Designing a helical minibinder against an SCP2 domain protein

A phenylalanine flanked by leucine, valine and methionine side chains marks the helical site addressed here, on an SCP2 sterol-binding domain-containing protein from an Actinomycetes bacterium. All structures and binding outcomes are computer predictions, not measurements.

Target sequence: MAEINLDDIPEEQIAEALKGATDEQVLEGFRAVGVKESLDRTFHTMQKHFLPEKAEGVVAEVQWVVTDQGEEFPYLASIADGKCTITSGKGASPRVSLTMDLVTFVRLIMGQAQGPQLFMTGKLKVAGDLMFAQRVSGFFAAA

Starting binder sequence: SFFSELADFFYLAFQIAAIRRQPSLSPEEKEGLIRRVRRMMRRRRRRRERREEEEEEEEEEEQ

Structure prediction before any mutation:
């Protein structure tokens, strides 16, 4: 019974097994749940892992735009007063915008790809305050 | 941790995709299996949340 096996497996072991997933498996999985539902859950988890001590005095909006099959999925991270709230949608004037496709986003949050490398290879597009963008990853607990 | 919490979700996503690819299952059977996988993942999440609460209580209340 597959359910019994999953119940017994530590989360770290599941995480290690997922590192072997191909790009196609990642896309198929996210699309099978629904890209919007998958991203809603992912960004909710990101908000939960916000580190207030790393963003002291920060008042800024970070625009995330994840793309899949030509469709954009925007999420706005609003940071102020030691709090971060991430909501679906576009802000009027974000300090920085981070755009990438779905596979790139998943690899970034899995820790299998790093922001600077993705930026240098064109997989992560940054608009706005590039210096501030370099700080963004530090506002959230790493995997 | 952040990734550990997401790993369960990613696994759920992969299991749903695998169930949908099964040619020998009827749509009704697929739907039932998907519900079972979602239920199991909710149980794992609740267990994780209880562990985290117990650890916080121990840090605050244990001597």
């Amino acid at each position: 019974m597959a359910e019994i096996n999953l119940d017994d497996i530590p989360e770290e072991q599941i995480a290690e097994a997922l590192k072997g997933a191909t790009d196609e498996q990642v896309l198929e999985g996210f699309r099978a749940v629904g890209v919007k539902e998958s991203l809603d859950r992912t960004f909710h988890t990101m908000q939960k892992h916000f580190l207030p001590e790393k963003a002291e005095g920060v008042v800024a909006e970070v625009q995330w735009v994840v793309t899949d099959q030509g469709e954009e999925f925007p999420y706005l991270a609003s940071i102020a007063d030691g709090k971060c709230t991430i909501t679906s949608g576009k802000g009027a004037s974000p300090r920085v915008s981070l755009t990438m496709d779905l596979v790139t986003f998943v690899r970034l949050i899995m820790g299998q790809a790093q922001g600077p490398q993705l930026f240098m290879t064109g997989k992560l597009k940054v608009a706005g305050d590039l210096m501030f963008a370099q700080r963004v990853s530090g506002f959230f607990a790493a995997a | 941790s952040f990734f550990s919490e997401l790993a369960d979700f990613f696994y759920l996503a992969f299991q749903i995709a695998a169930i949908r690819r099964q040619p020998s299952l009827s749509p009704e059977e697929k739907e039932g299996l998907i519900r079972r996988v979602r239920r199991m993942m909710r149980r794992r999440r609740r267990r994780r949340e209880r562990r985290e609460e117990e650890e916080e209580e121990e840090e605050e209340e244990e001597q």

The 63-residue binder lays its first helix across the target's hydrophobic side chains, including Leu18, Phe30 and Met110. Its arginine-rich second helix meets the target's acidic N-terminal stretch. Each variant is built on and compared with the incumbent, the best design so far. Mutations always refer to the binder and come in groups, so single effects can only be inferred.

Judged against the starting design, Y11V/F14L/R36Y confers diminished predicted binding. In the first helix, binder Tyr11 originally rests on target Leu6 and Ile14, and binder Phe14 reaches from target Leu18 to Gly29. Smaller side chains may leave these surfaces underfilled, while binder Arg36 has little contact to lose. The variant has no reliable pose in which to check this.

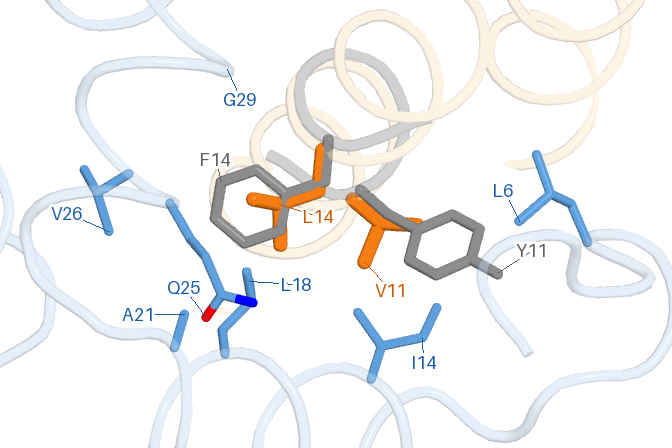
F14L and Y11V near target Leu6, Ile14, Leu18 and Gln25, with old side chains gray, new ones orange and target residues blue. Each close-up shows one of several predicted models, with close polar atoms joined by dashes; the text follows the consensus of the predictions, so the two can differ.

With F3Y/L6E/R44F in place, the binder is predicted to underperform the incumbent. L6E puts a charge where leucine meets target Thr42 and Ile109, and F3Y adds a hydroxyl near target Met110. In the second helix, R44F removes hydrogen bonding to the target backbone at Leu6 and Ile9. Any of these could hurt, and the variant's placement is uncertain.

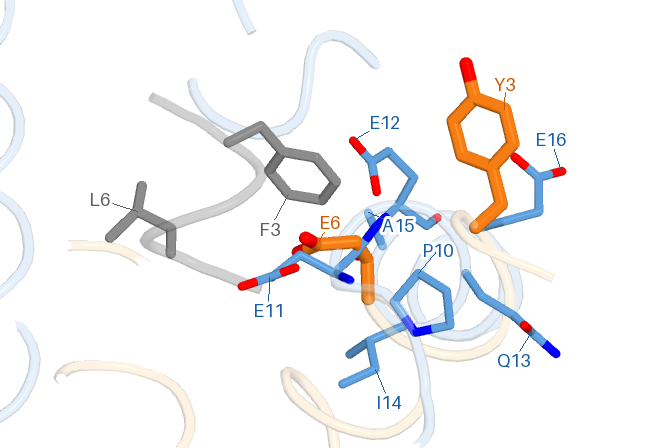
F3Y and L6E, with the variant laid onto the earlier pose, shown with target Glu11, Ile14 and Ala15.

A7E/F14M/M40Q is predicted to be strongly affinity-enhancing and becomes the incumbent. Binder Glu7 reaches target Ala15, Leu18 and Met110, whereas alanine meets Ile14 and Ala15. With no salt bridge evident, its length may be what helps. Binder Met14 keeps target Leu18, Ala21 and Gln25 but gives up Val26 and Gly29. Binder Gln40 trades methionine's packing on target Leu6 for hydrogen bonds to the backbone of Leu6 and Asp7, a job its amide suits.

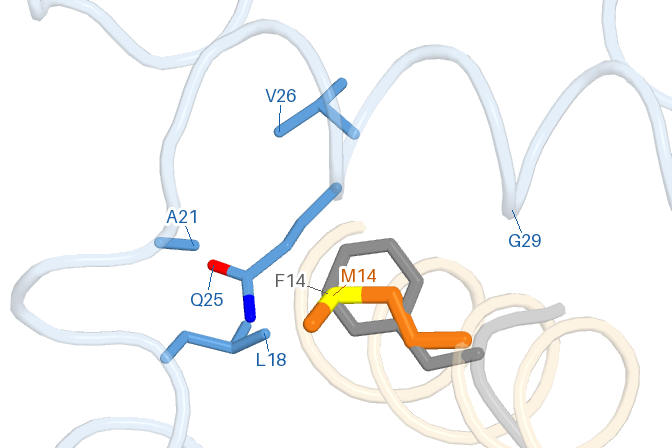
F14M beside target Leu18, Ala21, Gln25, Val26 and Gly29.

Carrying L6A/E7D/Y11F, the binder is expected to bind far worse than the incumbent. All three side chains shrink. Alanine probably cannot cover target Thr42, Thr45, Ile109 and Met110 as leucine does, aspartate has less reach than glutamate, and phenylalanine lacks the hydroxyl of a tyrosine lying against target Ile9, Ile14, Ala17 and Leu18. No dependable pose emerges.

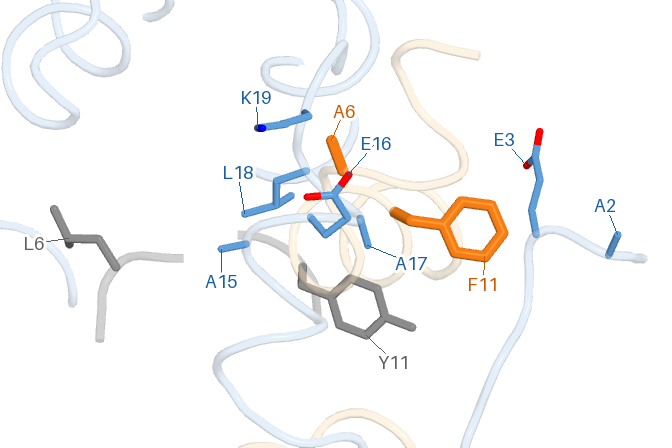
Y11F and L6A, with the variant laid onto the earlier pose, shown with target Ala15, Ala17 and Leu18.

For A17V/R21V/Q40M, predicted affinity is far lower than the incumbent's. Binder Ala17 sits against target Glu28, and binder Arg21 forms a salt bridge with it. Valines add bulk at the first position and remove the charge at the second, while Q40M gives up backbone hydrogen bonding. Lost polar pairing is a plausible cause, though the variant cannot be placed reliably.

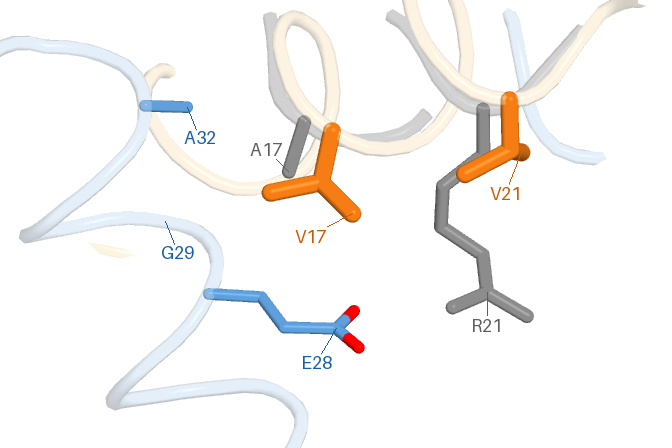
A17V and R21V, with the variant laid onto the earlier pose, shown with target Glu28, Gly29 and Ala32.

F9R/Y11N/A13Y is expected to lower affinity sharply. F9R replaces a ring lying on target Phe30, Val33, Ser38 and Arg41 with a positive charge that Arg41 might repel. Y11N removes another ring from a hydrophobic patch, and A13Y puts a large, hydroxyl-tipped side chain over target Gly29. With no trustworthy pose, these effects remain conjecture.

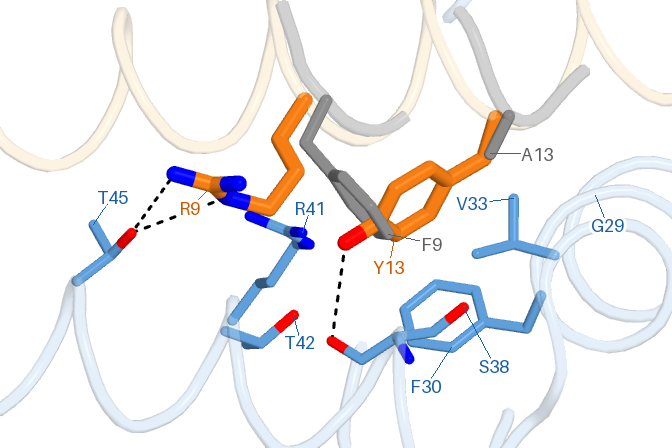
A13Y and F9R beside target Gly29, Phe30, Val33, Ser38 and Arg41.

Relative to the incumbent, S1F/M14F/R44F confers greatly diminished predicted binding. Binder Ser1 only grazes target His49. M14F restores the original ring, which may fit less well than flexible methionine, and R44F removes a salt bridge to target Asp8 and a hydrogen bond to the backbone of target Ile9. The variant finds no convincing pose.

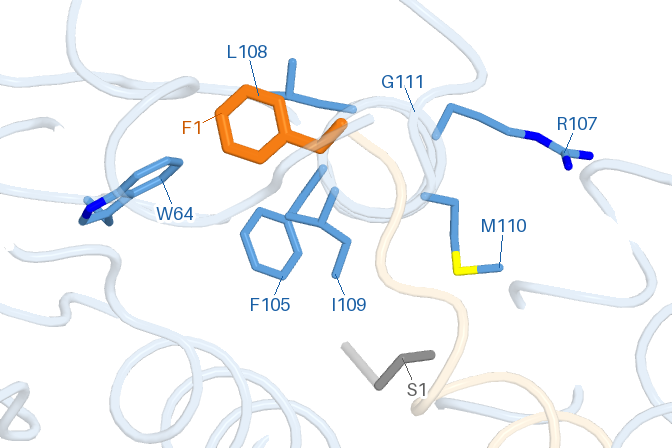
S1F, with the variant laid onto the earlier pose, shown with target Ile109, Met110 and Gly111.

With F2N/F9Y/I16L in place, the binder is predicted to fall far short of the incumbent. Binder Asn2 still touches target His49 but loses Thr45, Met46 and Ile109, suggesting that a small amide cannot fill this spot. Binder Tyr9 hydrogen-bonds to target Ser38 but leaves Phe30 and Val33, and binder Leu16 scarcely reaches target Ala32. Binder Leu6 also slips off target Ile109 and Met110.

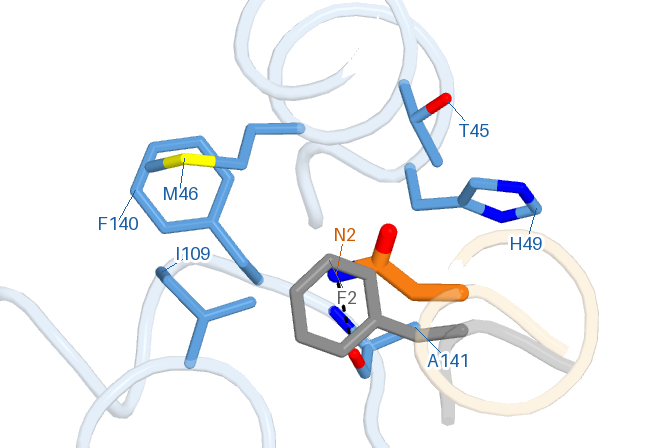
F2N beside target Thr45, Met46, His49, Ile109 and Ala141.

E5L/E7Q/R21E is classed by prediction as strongly affinity-reducing. Binder Leu5 stays on target Thr45 but loses glutamate's salt bridge to Lys48 and hydrogen bond to His49. Binder Gln7 loses target Met110 despite matching glutamate in length, so reach may not be the whole story there. R21E turns attraction to target Glu28 into a like-charge encounter.

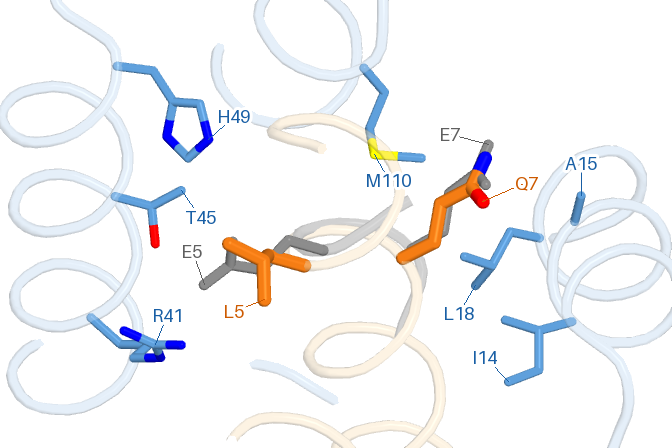
E7Q and E5L beside target Ala15, Leu18, Thr45, His49 and Met110.

Carrying D8W/R44F/R45Q, the binder is modelled as binding far worse than the incumbent. D8W and R45Q remove like charges near target Glu11 and Arg41, respectively, but the new side chains hardly touch the target. Binder Phe44 loses arginine's links to target Asp8 and Ile9 and offers almost no packing in return. This probably outweighs any relief from repulsion.

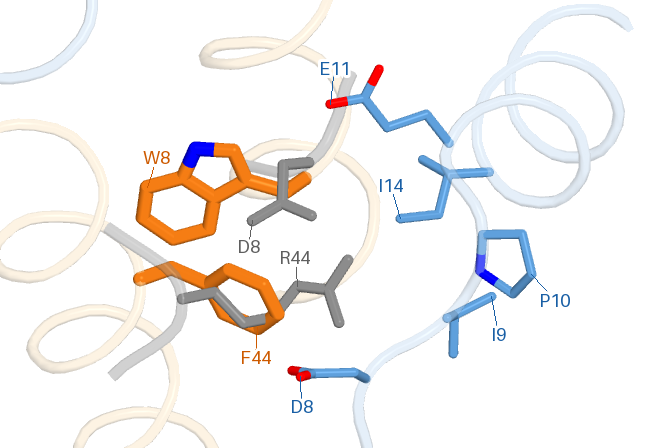
R44F and D8W beside target Asp8, Ile9, Glu11 and Ile14.

Predicted affinity is higher for F3R/Q22D/L33R, which becomes the incumbent. The mutated residues' own contacts do not explain it: binder Arg3 only brushes target Met110, where phenylalanine rests against it, and binder Asp22 and Arg33 make no lasting contact. The benefit may be indirect, since binder Arg36 gains a salt bridge to target Glu3 and binder Arg21 now also packs against target Glu28.

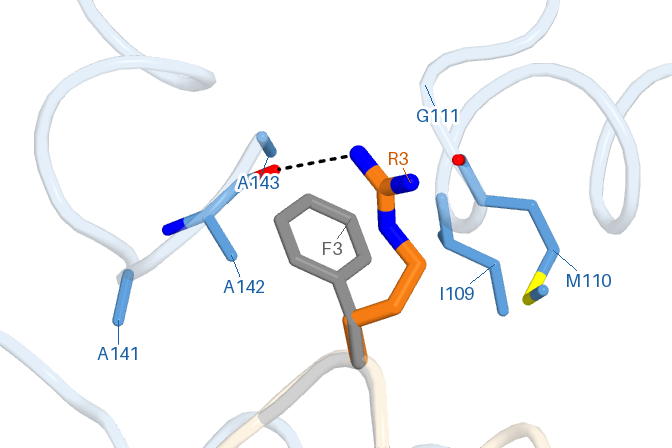
F3R beside target Ile109, Met110, Gly111 and Ala143.

R3M/L6W/R21I is expected to reduce affinity greatly. Binder Met3 lies against target Met110, and binder Trp6 extends to target Phe30 and Val106 and hydrogen-bonds to Thr42. However, binder Ile21 abandons target Glu28, and binder Glu7 loses target Met110. The missing salt bridge, or crowding by tryptophan, may outweigh the added packing.

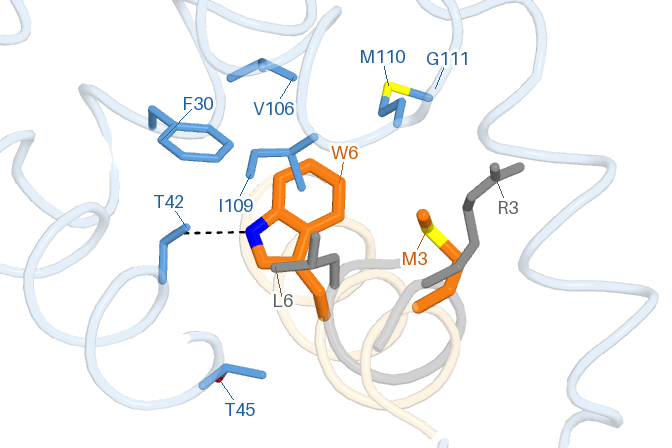
L6W and R3M beside target Phe30, Thr42, Val106, Ile109 and Met110.

Judged against the incumbent, F9Y/A13F/R45V confers improved predicted binding and is carried forward. Binder Phe13 extends beyond alanine's contact with target Gly29 to Phe30, Val33, Ser38 and Arg41, the surface previously held by binder Phe9. Binder Tyr9 keeps only target Arg41. This handover may explain why F9Y is tolerated here, whereas its earlier appearance leaves the patch vacant. R45V also removes a like charge beside target Arg41, and binder Phe10 gains target Thr42 and Ile109.

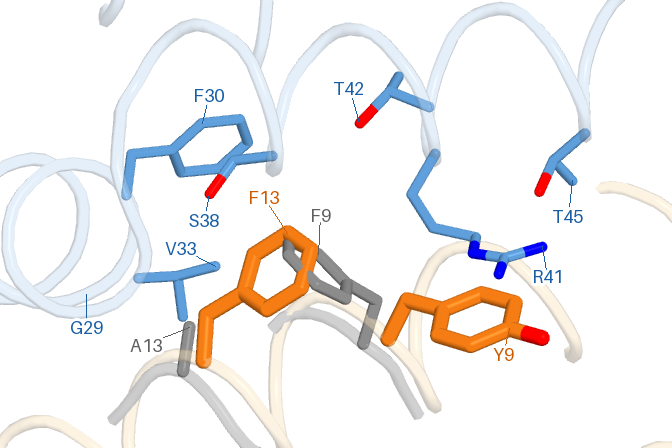
A13F and F9Y beside target Gly29, Phe30, Val33, Ser38 and Arg41.

With F2L/D8S/E57G in place, the binder is predicted roughly to match the incumbent, which is retained. Binder Leu2 keeps phenylalanine's packing on target Thr45, Met46, His49 and Phe140, along with its backbone hydrogen bond to His49. Hydrophobic bulk therefore seems sufficient there without a ring. Binder position 8 only skims target Ile14 either way, and position 57 stays clear of the interface.

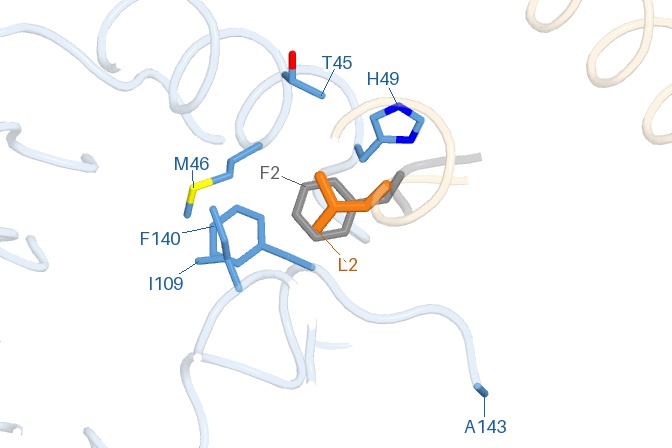
F2L beside target Thr45, Met46, His49 and Phe140.

The prediction for E5W/A17K/R20M is strongly affinity-reducing. E5W removes the acid paired with target Lys48 and His49, and R20M removes the group that hydrogen-bonds to the backbone of target Ala32. A17K offers target Glu28 an opposite charge, but perhaps where only a small residue fits. No reliable pose is available to separate these effects.

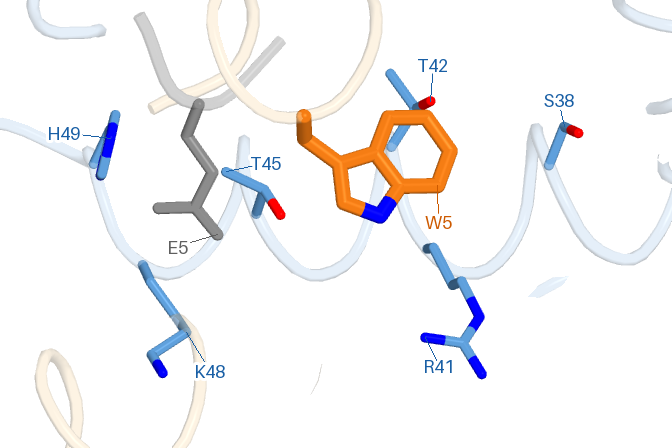
E5W beside target Thr45, Lys48 and His49.

Carrying E7D/R48H/E49Q, the binder is expected to bind worse than the incumbent. The shorter binder Asp7 keeps target Leu18 but loses Ala15 and Met110. In the second helix, His48 touches target Glu11 without arginine's salt bridge, and Gln49 loses glutamate's bridge to target Lys48. Binder Arg51 also parts from target Glu11, so both packing and charge pairing appear to suffer.

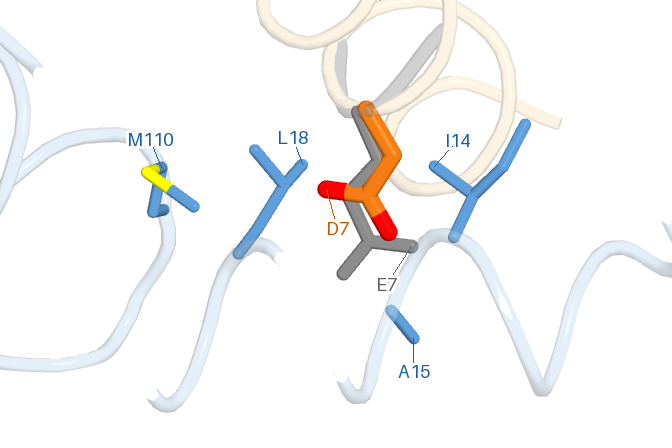
E7D beside target Ile14, Ala15, Leu18 and Met110.

The best design overall combines A7E/F14M/M40Q, F3R/Q22D/L33R and F9Y/A13F/R45V. Its predicted binding is far better than the starting design's, and its interface is modelled with confidence.

Final binder sequence: SFRSELEDYFYLFMQIAAIRRDPSLSPEEKEGRIRRVRRQMRRRVRRRERREEEEEEEEEEEQ

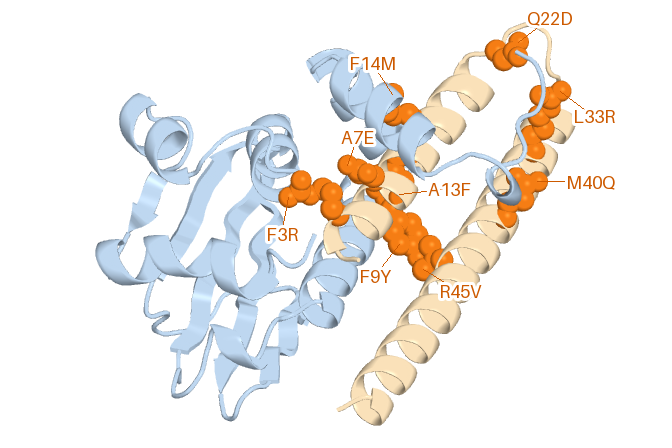
The final complex, with the target pale blue, the binder pale orange and side chains that differ from the start as orange spheres.

The predictions favor a hydrophobic face on the binder's first helix. Binder Phe10, never mutated, spans target Leu18, Phe30, Val106, Ile109 and Met110, while binder Phe13 covers target Gly29, Phe30 and Val33, with Tyr9 alongside on target Arg41. The other preferred binder residues are phenylalanine or leucine at 2, leucine at 6, glutamate at 7, tyrosine at 11, methionine at 14 and alanine at 17.

Around this face, the predictions favor complementary charges and backbone hydrogen bonds. Binder Glu5 and Glu49 pair with target Lys48, and binder Arg21 with target Glu28. Binder Arg20, Gln40 and Arg44 bond to the target backbone, and second-helix arginines meet target Glu3, Asp7, Glu11 and Glu37.

The changes to avoid, all inferred from grouped mutations, are swapping binder Glu5, Arg21 or Arg44 for hydrophobic residues, shortening or neutralizing Glu7, shrinking Tyr11, and putting a small polar residue at position 2 or a tiny, charged or very large one at position 6. Extra hydrophobic bulk appears most useful where it covers the target's nonpolar surface without displacing a polar partner.